Q: How does the starting nanobody sit on its target, 5-hydroxyisourate hydrolase?

Target: MPVAGGRITTHVLDTSKGVPAAGVRIELFILHRDGEKENKMKVAESLTNADGRLDAPLLEGGKLEQAVYELQFNVEGYYAQRPFEELGQVLWTVVPIRFAVSDDASHYHIPLLIAPGGYSTYRGS

Starting binder: QVQLVESGGGLVQAGGSLRLSCAASGSITNILFAGWYRQAPGKQRELVAAIIIGRGPMYADSVKGRFTLSRDNAKNTVYLQMNSLKPEDTAVYYCNVFSDDFYWGQGTQVTVSS

This is the structural model for those sequences.
């Protein structure tokens, strides 16, 4: 019986409005050490749908490795899409969330809650 | 089917207090975010207070020091204690929670008379 491969997923929520954050561009990087240097390589890119989720996991199908990964959320691009009544102050531009995968058969759900004044992440299910 | 029940709204004189409750159905488990929003007539809905798992409460500037958000995990209920109420706090107050999806209450009216 083949074992389902591990995967990385996310869900972005705009807590200032209490809605899913649609149209957030997300990049996923894997980090490798090459001697003393740390190299980032982009391994996935996606855009959140109307539910603030991705239509497919960022990684799946046996591609998940035991490694350090970093999600980069382009929240500046999301805020630029708002109606213009509250523009002029963008504090968060790209939100980097770095996490370790120690079990490459596991599901890593890493949601992001965003608002103009702050953000939070946690490991979800 | 009702999944959130808001209560505690009503009519109160300026300077008074109210305590709003938002009781989540037992089928809504693992709440990661809970927030109170309000909407006055002709205005957009605005966040009043919120709590995120692993973090303390956050408040809109207009209510800091007057409102206190708390959670009773055993009762699956979120509370908003509103003190020193002003006429500009008059609005329908909505509870919103997130677990594996968003859930909204039907709203409870708060009216503050001068």
């Amino acid at each position: 019986m083949p074992v389902a491969g591990g995967r990385i997923t996310t869900h972005v929520l705009d807590t200032s409005k209490g809605v899913p954050a649609a149209g957030v561009r997300i990049e996923l990087f894997i980090l490798h050490r090459d001697g003393e240097k740390e190299n980032k390589m982009k391994v996935a890119e996606s855009l959140t749908n109307a539910d603030g989720r991705l239509d497919a996991p960022l990684l799946e199908g046996g591609k998940l490795e035991q490694a350090v990964y970093e999600l980069q959320f382009n929240v500046e691009g999301y805020y630029a899409q708002r109606p213009f009544e509250e523009l002029g102050q963008v504090l968060w531009t790209v939100v980097p969330i770095r996490f370790a995968v120690s079990d490459d058969a596991s599901h890593y759900h890493i949601p992001l809650l965003i608002a103009p004044g702050g953000y939070s992440t946690y490991r979800g299910s | 089917q009702v999944q959130l029940v808001e209560s505690g709204g009503g009519l109160v004189q300026a300077g008074g207090s109210l305590r709003l409750s938002c009781a989540a159905s037992g089928s809504i488990t693992n709440i990661l975010f809970a927030g109170w929003y309000r909407q006055a007539p002709g205005k957009q809905r605005e966040l009043v207070a919120a709590i995120i798992i692993g973090r303390g409460p956050m408040y809109a500037d207009s209510v800091k020091g007057r409102f206190t958000l708390s959670r009773d995990n055993a009762k699956n209920t979120v509370y908003l204690q509103m003190n020193s109420l002003k006429p500009e706090d008059t609005a329908v107050y909505y509870c919103n929670v997130f677990s594996d999806d968003f859930y909204w209450g039907q709203g409870t009216q708060v009216t503050v008379s001068s």

A: All structures and binding effects described here are computed, not measured. Numbering runs sequentially along each chain, not by an antibody scheme.

The binder covers a patch of strands and adjoining loops. In CDR3, F98 lies against target H11 and L13, F102 covers target L13, G18, V19 and P20, and the D100 backbone hydrogen-bonds to target R53. In CDR1, L32 meets target Y122 and F33 meets target T15. In CDR2, I52 rests on target L113, while R55 hydrogen-bonds to target S120. Framework residues Y37 and W104 sit against the target's T15 to G18 stretch, with Y37 hydrogen-bonding to its backbone.

Q: What happens with L32P and D101E together?

A: The modelled interface improves greatly, and this mutant becomes the incumbent, the design on which further edits are made. P32 keeps leucine's contact with target Y122, and binder position 101 has no lasting contact with either side chain. Elsewhere, binder Q44 gains target E86 and F102 loses target P20. Proline restricts the backbone and may steady CDR1, but neither edit can be credited alone.

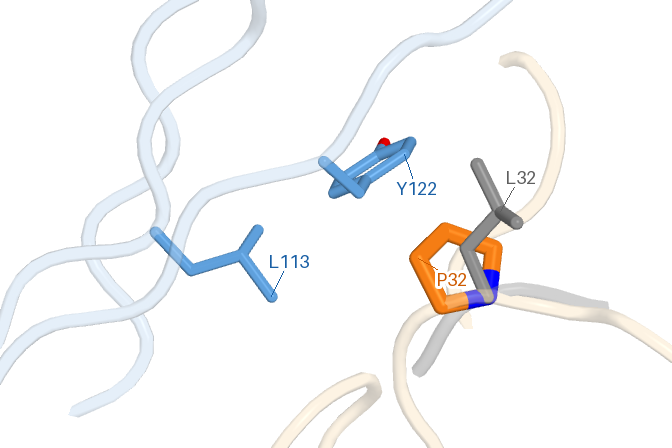
L32P beside target L113 and Y122, with the old side chain gray, the new one orange and target residues blue. In every panel, a dashed line is a polar contact in that particular model; a bond that most other predictions lack is treated as absent in the text.

Q: What about I31A, I52T and S99L?

A: The modelled interface improves, so all three edits pass into the incumbent. Binder positions 31 and 99 make no steady target contact before or after. The smaller, more polar T52 grazes target L113 and S120, as isoleucine does in the preceding design, and binder Q44 loses target E86. These contacts don't explain the gain.

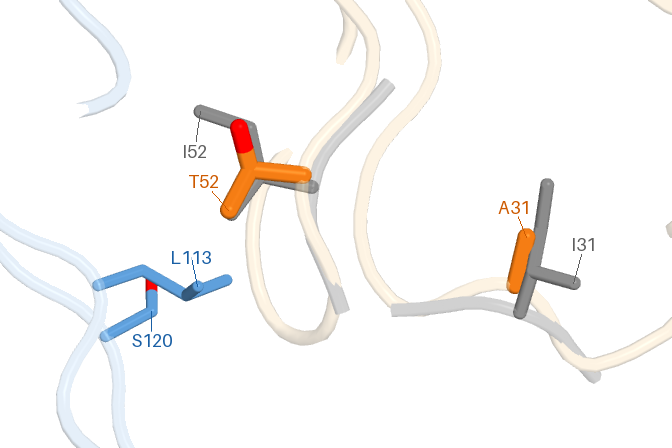
I52T and I31A, with target L113 and S120.

Q: How does R55H with D100S fare?

A: The modelled interface deteriorates sharply, and the incumbent stays. Binder R55 brushes the target from G117 through S120, whereas the shorter histidine reaches only S120. Binder I53 also loses its backbone hydrogen bond to target S120. S100 retains the backbone bond to target R53, so lost reach at 55 is the likelier cause, though it isn't isolated.

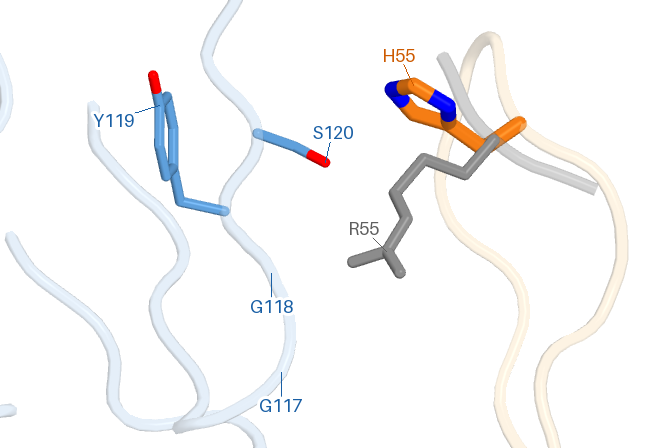
R55H alongside target G117, G118, Y119 and S120.

Q: And P32V with F102L?

A: This mutant's modelled interface deteriorates severely. In the incumbent, P32 rests on target Y122 and the F102 ring spreads over target L13, G18 and V19. The mutant cannot be placed reliably, so its new contacts are unknown. Losing proline's rigidity, the broad aromatic face, or both could be responsible.

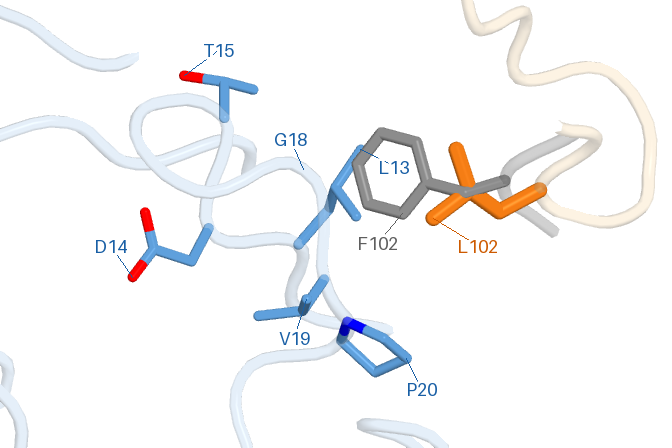
F102L near target L13, G18, V19 and P20.

Q: What do P32L and F33Y do?

A: They make the modelled interface deteriorate greatly. The incumbent's P32 and F33 meet target Y122 and T15 respectively, but no dependable arrangement emerges for the mutant. Leucine at 32 is compatible with the starting pose, which casts some suspicion on tyrosine's added hydroxyl, although giving up proline may also cost something.

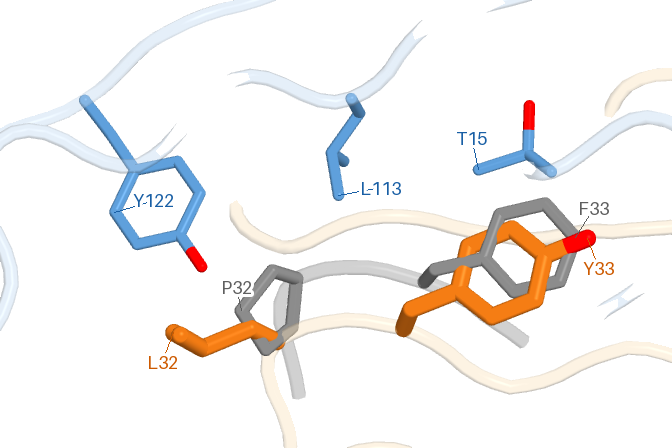
F33Y and P32L, with target T15, L113 and Y122.

Q: What does T52R do on its own?

A: The modelled interface deteriorates by a wide margin. Binder T52 lightly touches target L113 and S120, and arginine keeps only the touch on S120. So small a contact change hardly accounts for the result. Since isoleucine and threonine are both accommodated, a long, charged side chain may be a poor fit beside the target's hydrophobic L113.

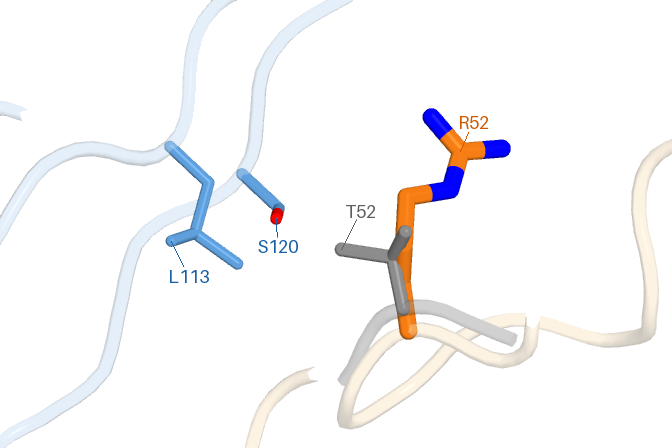
T52R next to target L113 and S120.

Q: How about F33Q with R55T?

A: Here the modelled interface deteriorates. Binder Q33 still lies against target T15, and binder L47 gains contact with target S16. But T55 skims only target Y119 and S120, giving up arginine's reach to G117 and G118. The shorter side chain at 55 or the missing ring at 33 could each contribute.

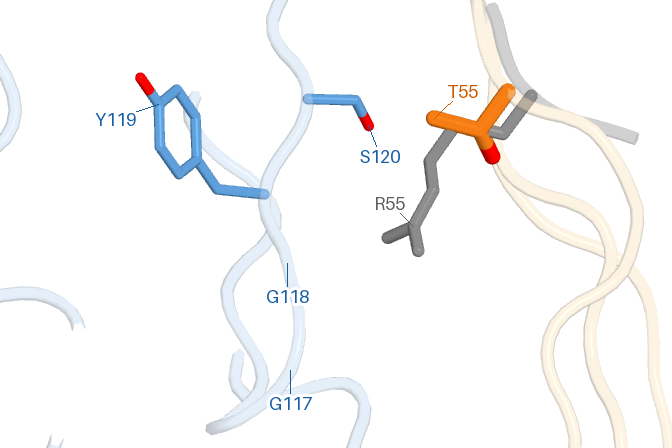
R55T with the target stretch from G117 to S120.

Q: What comes of R55K and F98G?

A: The modelled interface deteriorates heavily, and the binder shifts. F98 rests on target H11, L13 and L113, whereas glycine, lacking a side chain, only grazes target Y122. Binder I53 loses target S120 and Y122, and D100 loses its bond to target R53.

New contacts appear: K55 hydrogen-bonds to the backbone of target Y119, E101 forms a salt bridge with target R53, and F33 and Y37 settle against target L113 and T15 respectively. They don't compensate, which suggests that the ring at 98 helps anchor the pose.

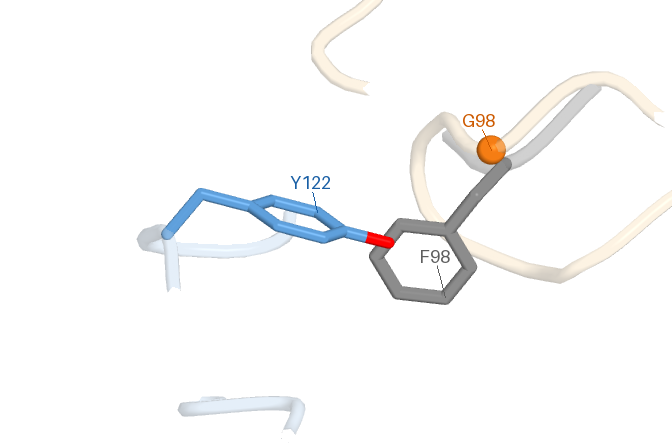
F98G and target Y122, with the old binder laid onto the new pose.

Q: What if R55K comes with F98R and F102T?

A: The modelled interface deteriorates drastically. The incumbent's two phenylalanines together cover target H11, L13, G18, V19 and L113, while R55 skims target G117 to S120. The mutant has no trustworthy placement to compare. Charged and small polar side chains plausibly suit the largely nonpolar surface under those rings poorly, but the three edits can't be separated.

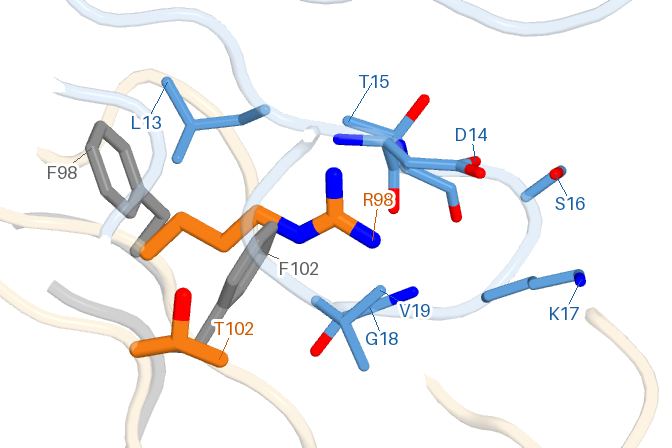
F102T and F98R near target L13 through V19, with the mutant laid onto the earlier design's pose.

Q: What is the result of P32L, N96D and F98Y?

A: A large deterioration of the modelled interface follows. Beforehand, P32 meets target Y122, N96 brushes target G18, and F98 covers target H11, L13 and L113. Afterwards, the pose is too uncertain to read. Burying a new charge or hydroxyl can be costly without a polar partner, and the loss of proline is another candidate.

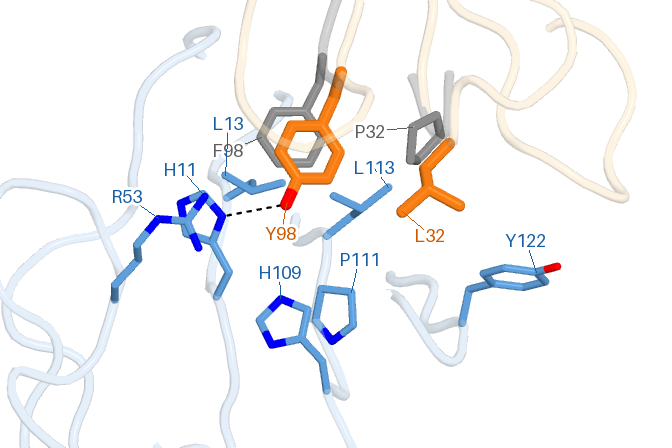
F98Y and P32L among target residues including H11, L13, L113 and Y122.

Q: And the combination of P32N, I53T and F98W?

A: With these, the modelled interface deteriorates steeply. The incumbent's P32 and I53 both lean on target Y122, and the I53 backbone bonds to target S120. No reliable pose shows what replaces those contacts. Polar residues may cover that tyrosine less well, and tryptophan may be too bulky for F98's place by target H11 and L13.

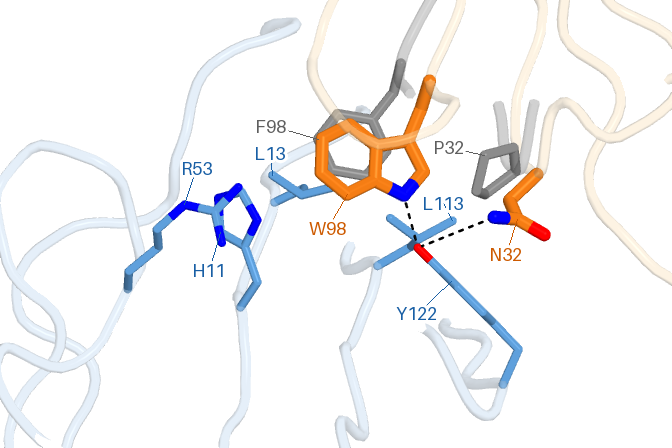
F98W and P32N, with target H11, L13, R53, L113 and Y122.

Q: Where does R55Y with F102L lead?

A: To a modelled interface that deteriorates greatly. Of arginine's contacts along target G117 to S120, Y55 keeps only a light touch on S120. L102 still meets target L13 and V19 but loses target G18. A flat ring may lie over glycine better than branched leucine does, though the edit at 55 could also account for the decline.

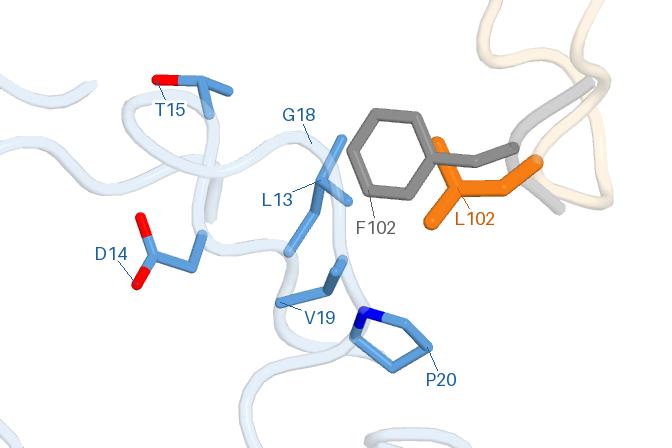
F102L beside target L13 to T15 and G18 to P20.

Q: What does N30G change?

A: The modelled interface is essentially unchanged, and the incumbent keeps N30. Neither asparagine nor glycine makes steady contact with the target from this CDR1 position, which fits the neutral result.

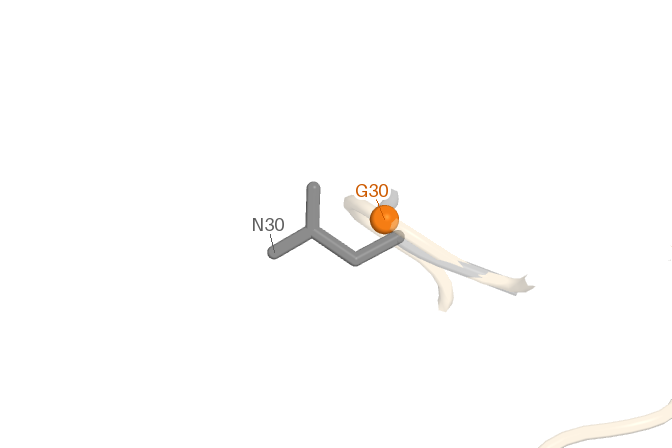
N30G, with no target residue close enough to be drawn.

Q: How does F33H fare?

A: The modelled interface improves, and H33 joins the incumbent. Both rings lie against target T15, so the contacts alone don't explain the difference. Histidine stays flat and aromatic while being smaller and more polar, which may suit a threonine bearing both a methyl and a hydroxyl.

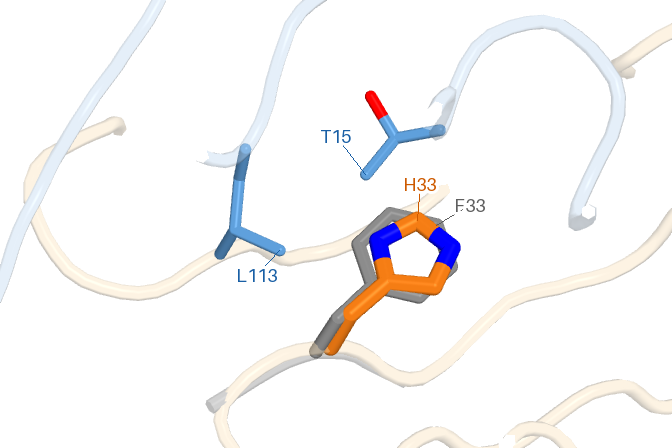
F33H near target T15 and L113.

Q: And H33L at the same position?

A: That makes the modelled interface deteriorate sharply. Leucine contacts target T15 just as histidine does, so simply touching it is not enough. Because phenylalanine also outperforms leucine, ring shape seems to matter more here than hydrophobicity.

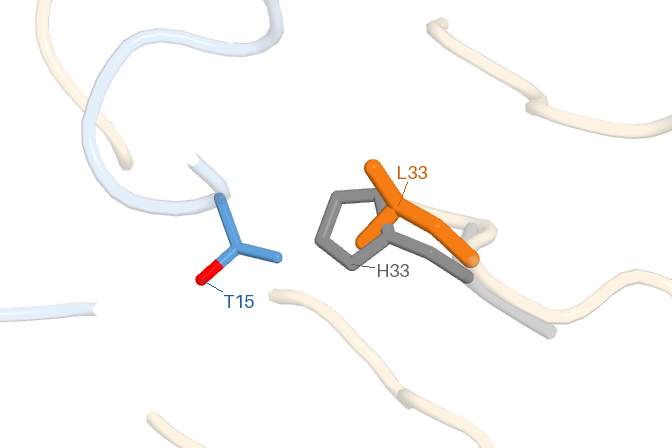
H33L beside target T15.

Q: What about H33Q with D100E?

A: The modelled interface deteriorates with this pair. Q33 keeps the contact with target T15 and adds a hydrogen bond to it, while E100 preserves the backbone bond to target R53. Binder L47 and M58 gain target S16 and T15 respectively, but Y37 loses target K17. Both mutants carrying Q33 decline, consistent with a preference for a ring, although neither isolates that edit.

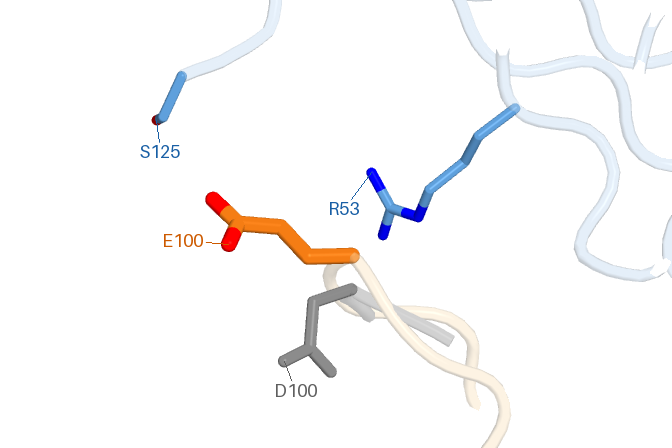
D100E with target R53 and S125.

Q: What is the effect of R55P?

A: The modelled interface deteriorates severely, leaving the incumbent in place. There, R55 lies against target G118 and hydrogen-bonds to its backbone, whereas proline makes no lasting target contact. Proline has neither arginine's reach nor its hydrogen-bond donors, which probably explains the loss, and it may also distort CDR2.

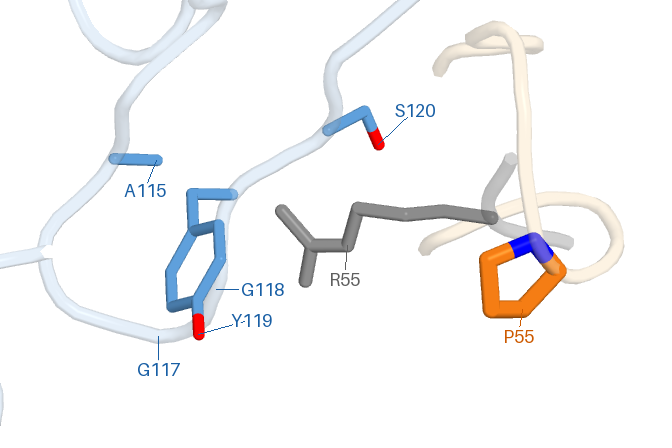
R55P near target A115 and G117 through S120.

Q: Which design comes out best overall?

A: The one carrying I31A, L32P, F33H, I52T, S99L and D101E. Its modelled interface improves greatly on the start and is predicted with confidence.

Final binder: QVQLVESGGGLVQAGGSLRLSCAASGSITNAPHAGWYRQAPGKQRELVAAITIGRGPMYADSVKGRFTLSRDNAKNTVYLQMNSLKPEDTAVYYCNVFLDEFYWGQGTQVTVSS

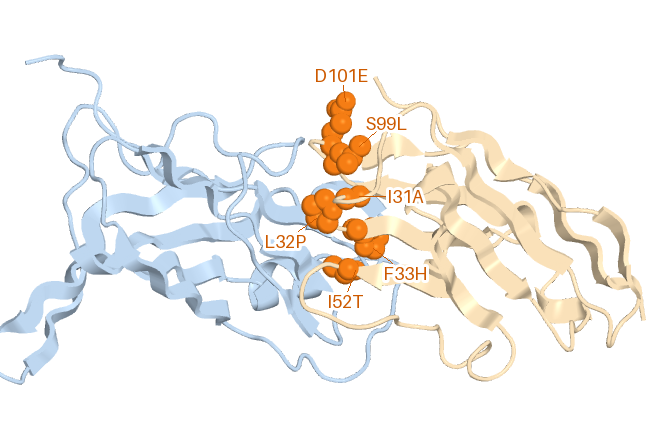
The whole final complex, with the target pale blue, the binder pale orange and side chains that differ from the start as orange spheres.

Q: So what does this target want from a binder?

A: The predictions favor phenylalanines at binder 98 and 102, covering target H11, L13, G18 and V19, though every replacement there comes with other edits. They favor a compact ring at 33, preferably histidine, against target T15, and arginine at 55, long enough to hydrogen-bond to the backbone of target G118.

Around these, the favored design sets nonpolar P32 and I53 against target Y122 and a small T52 against target L113. Framework Y37 and W104 hydrogen-bond to the target backbone at T15 and G18 respectively. The backbones of binder 53 and 100 bond to target S120 and R53, the latter persisting with aspartate, serine or glutamate at 100.

The predictions argue most directly against leucine at 33, arginine at 52 and proline at 55. Combinations that replace P32, R55, F98 or F102 also fare poorly, even when new hydrogen bonds or a salt bridge appear.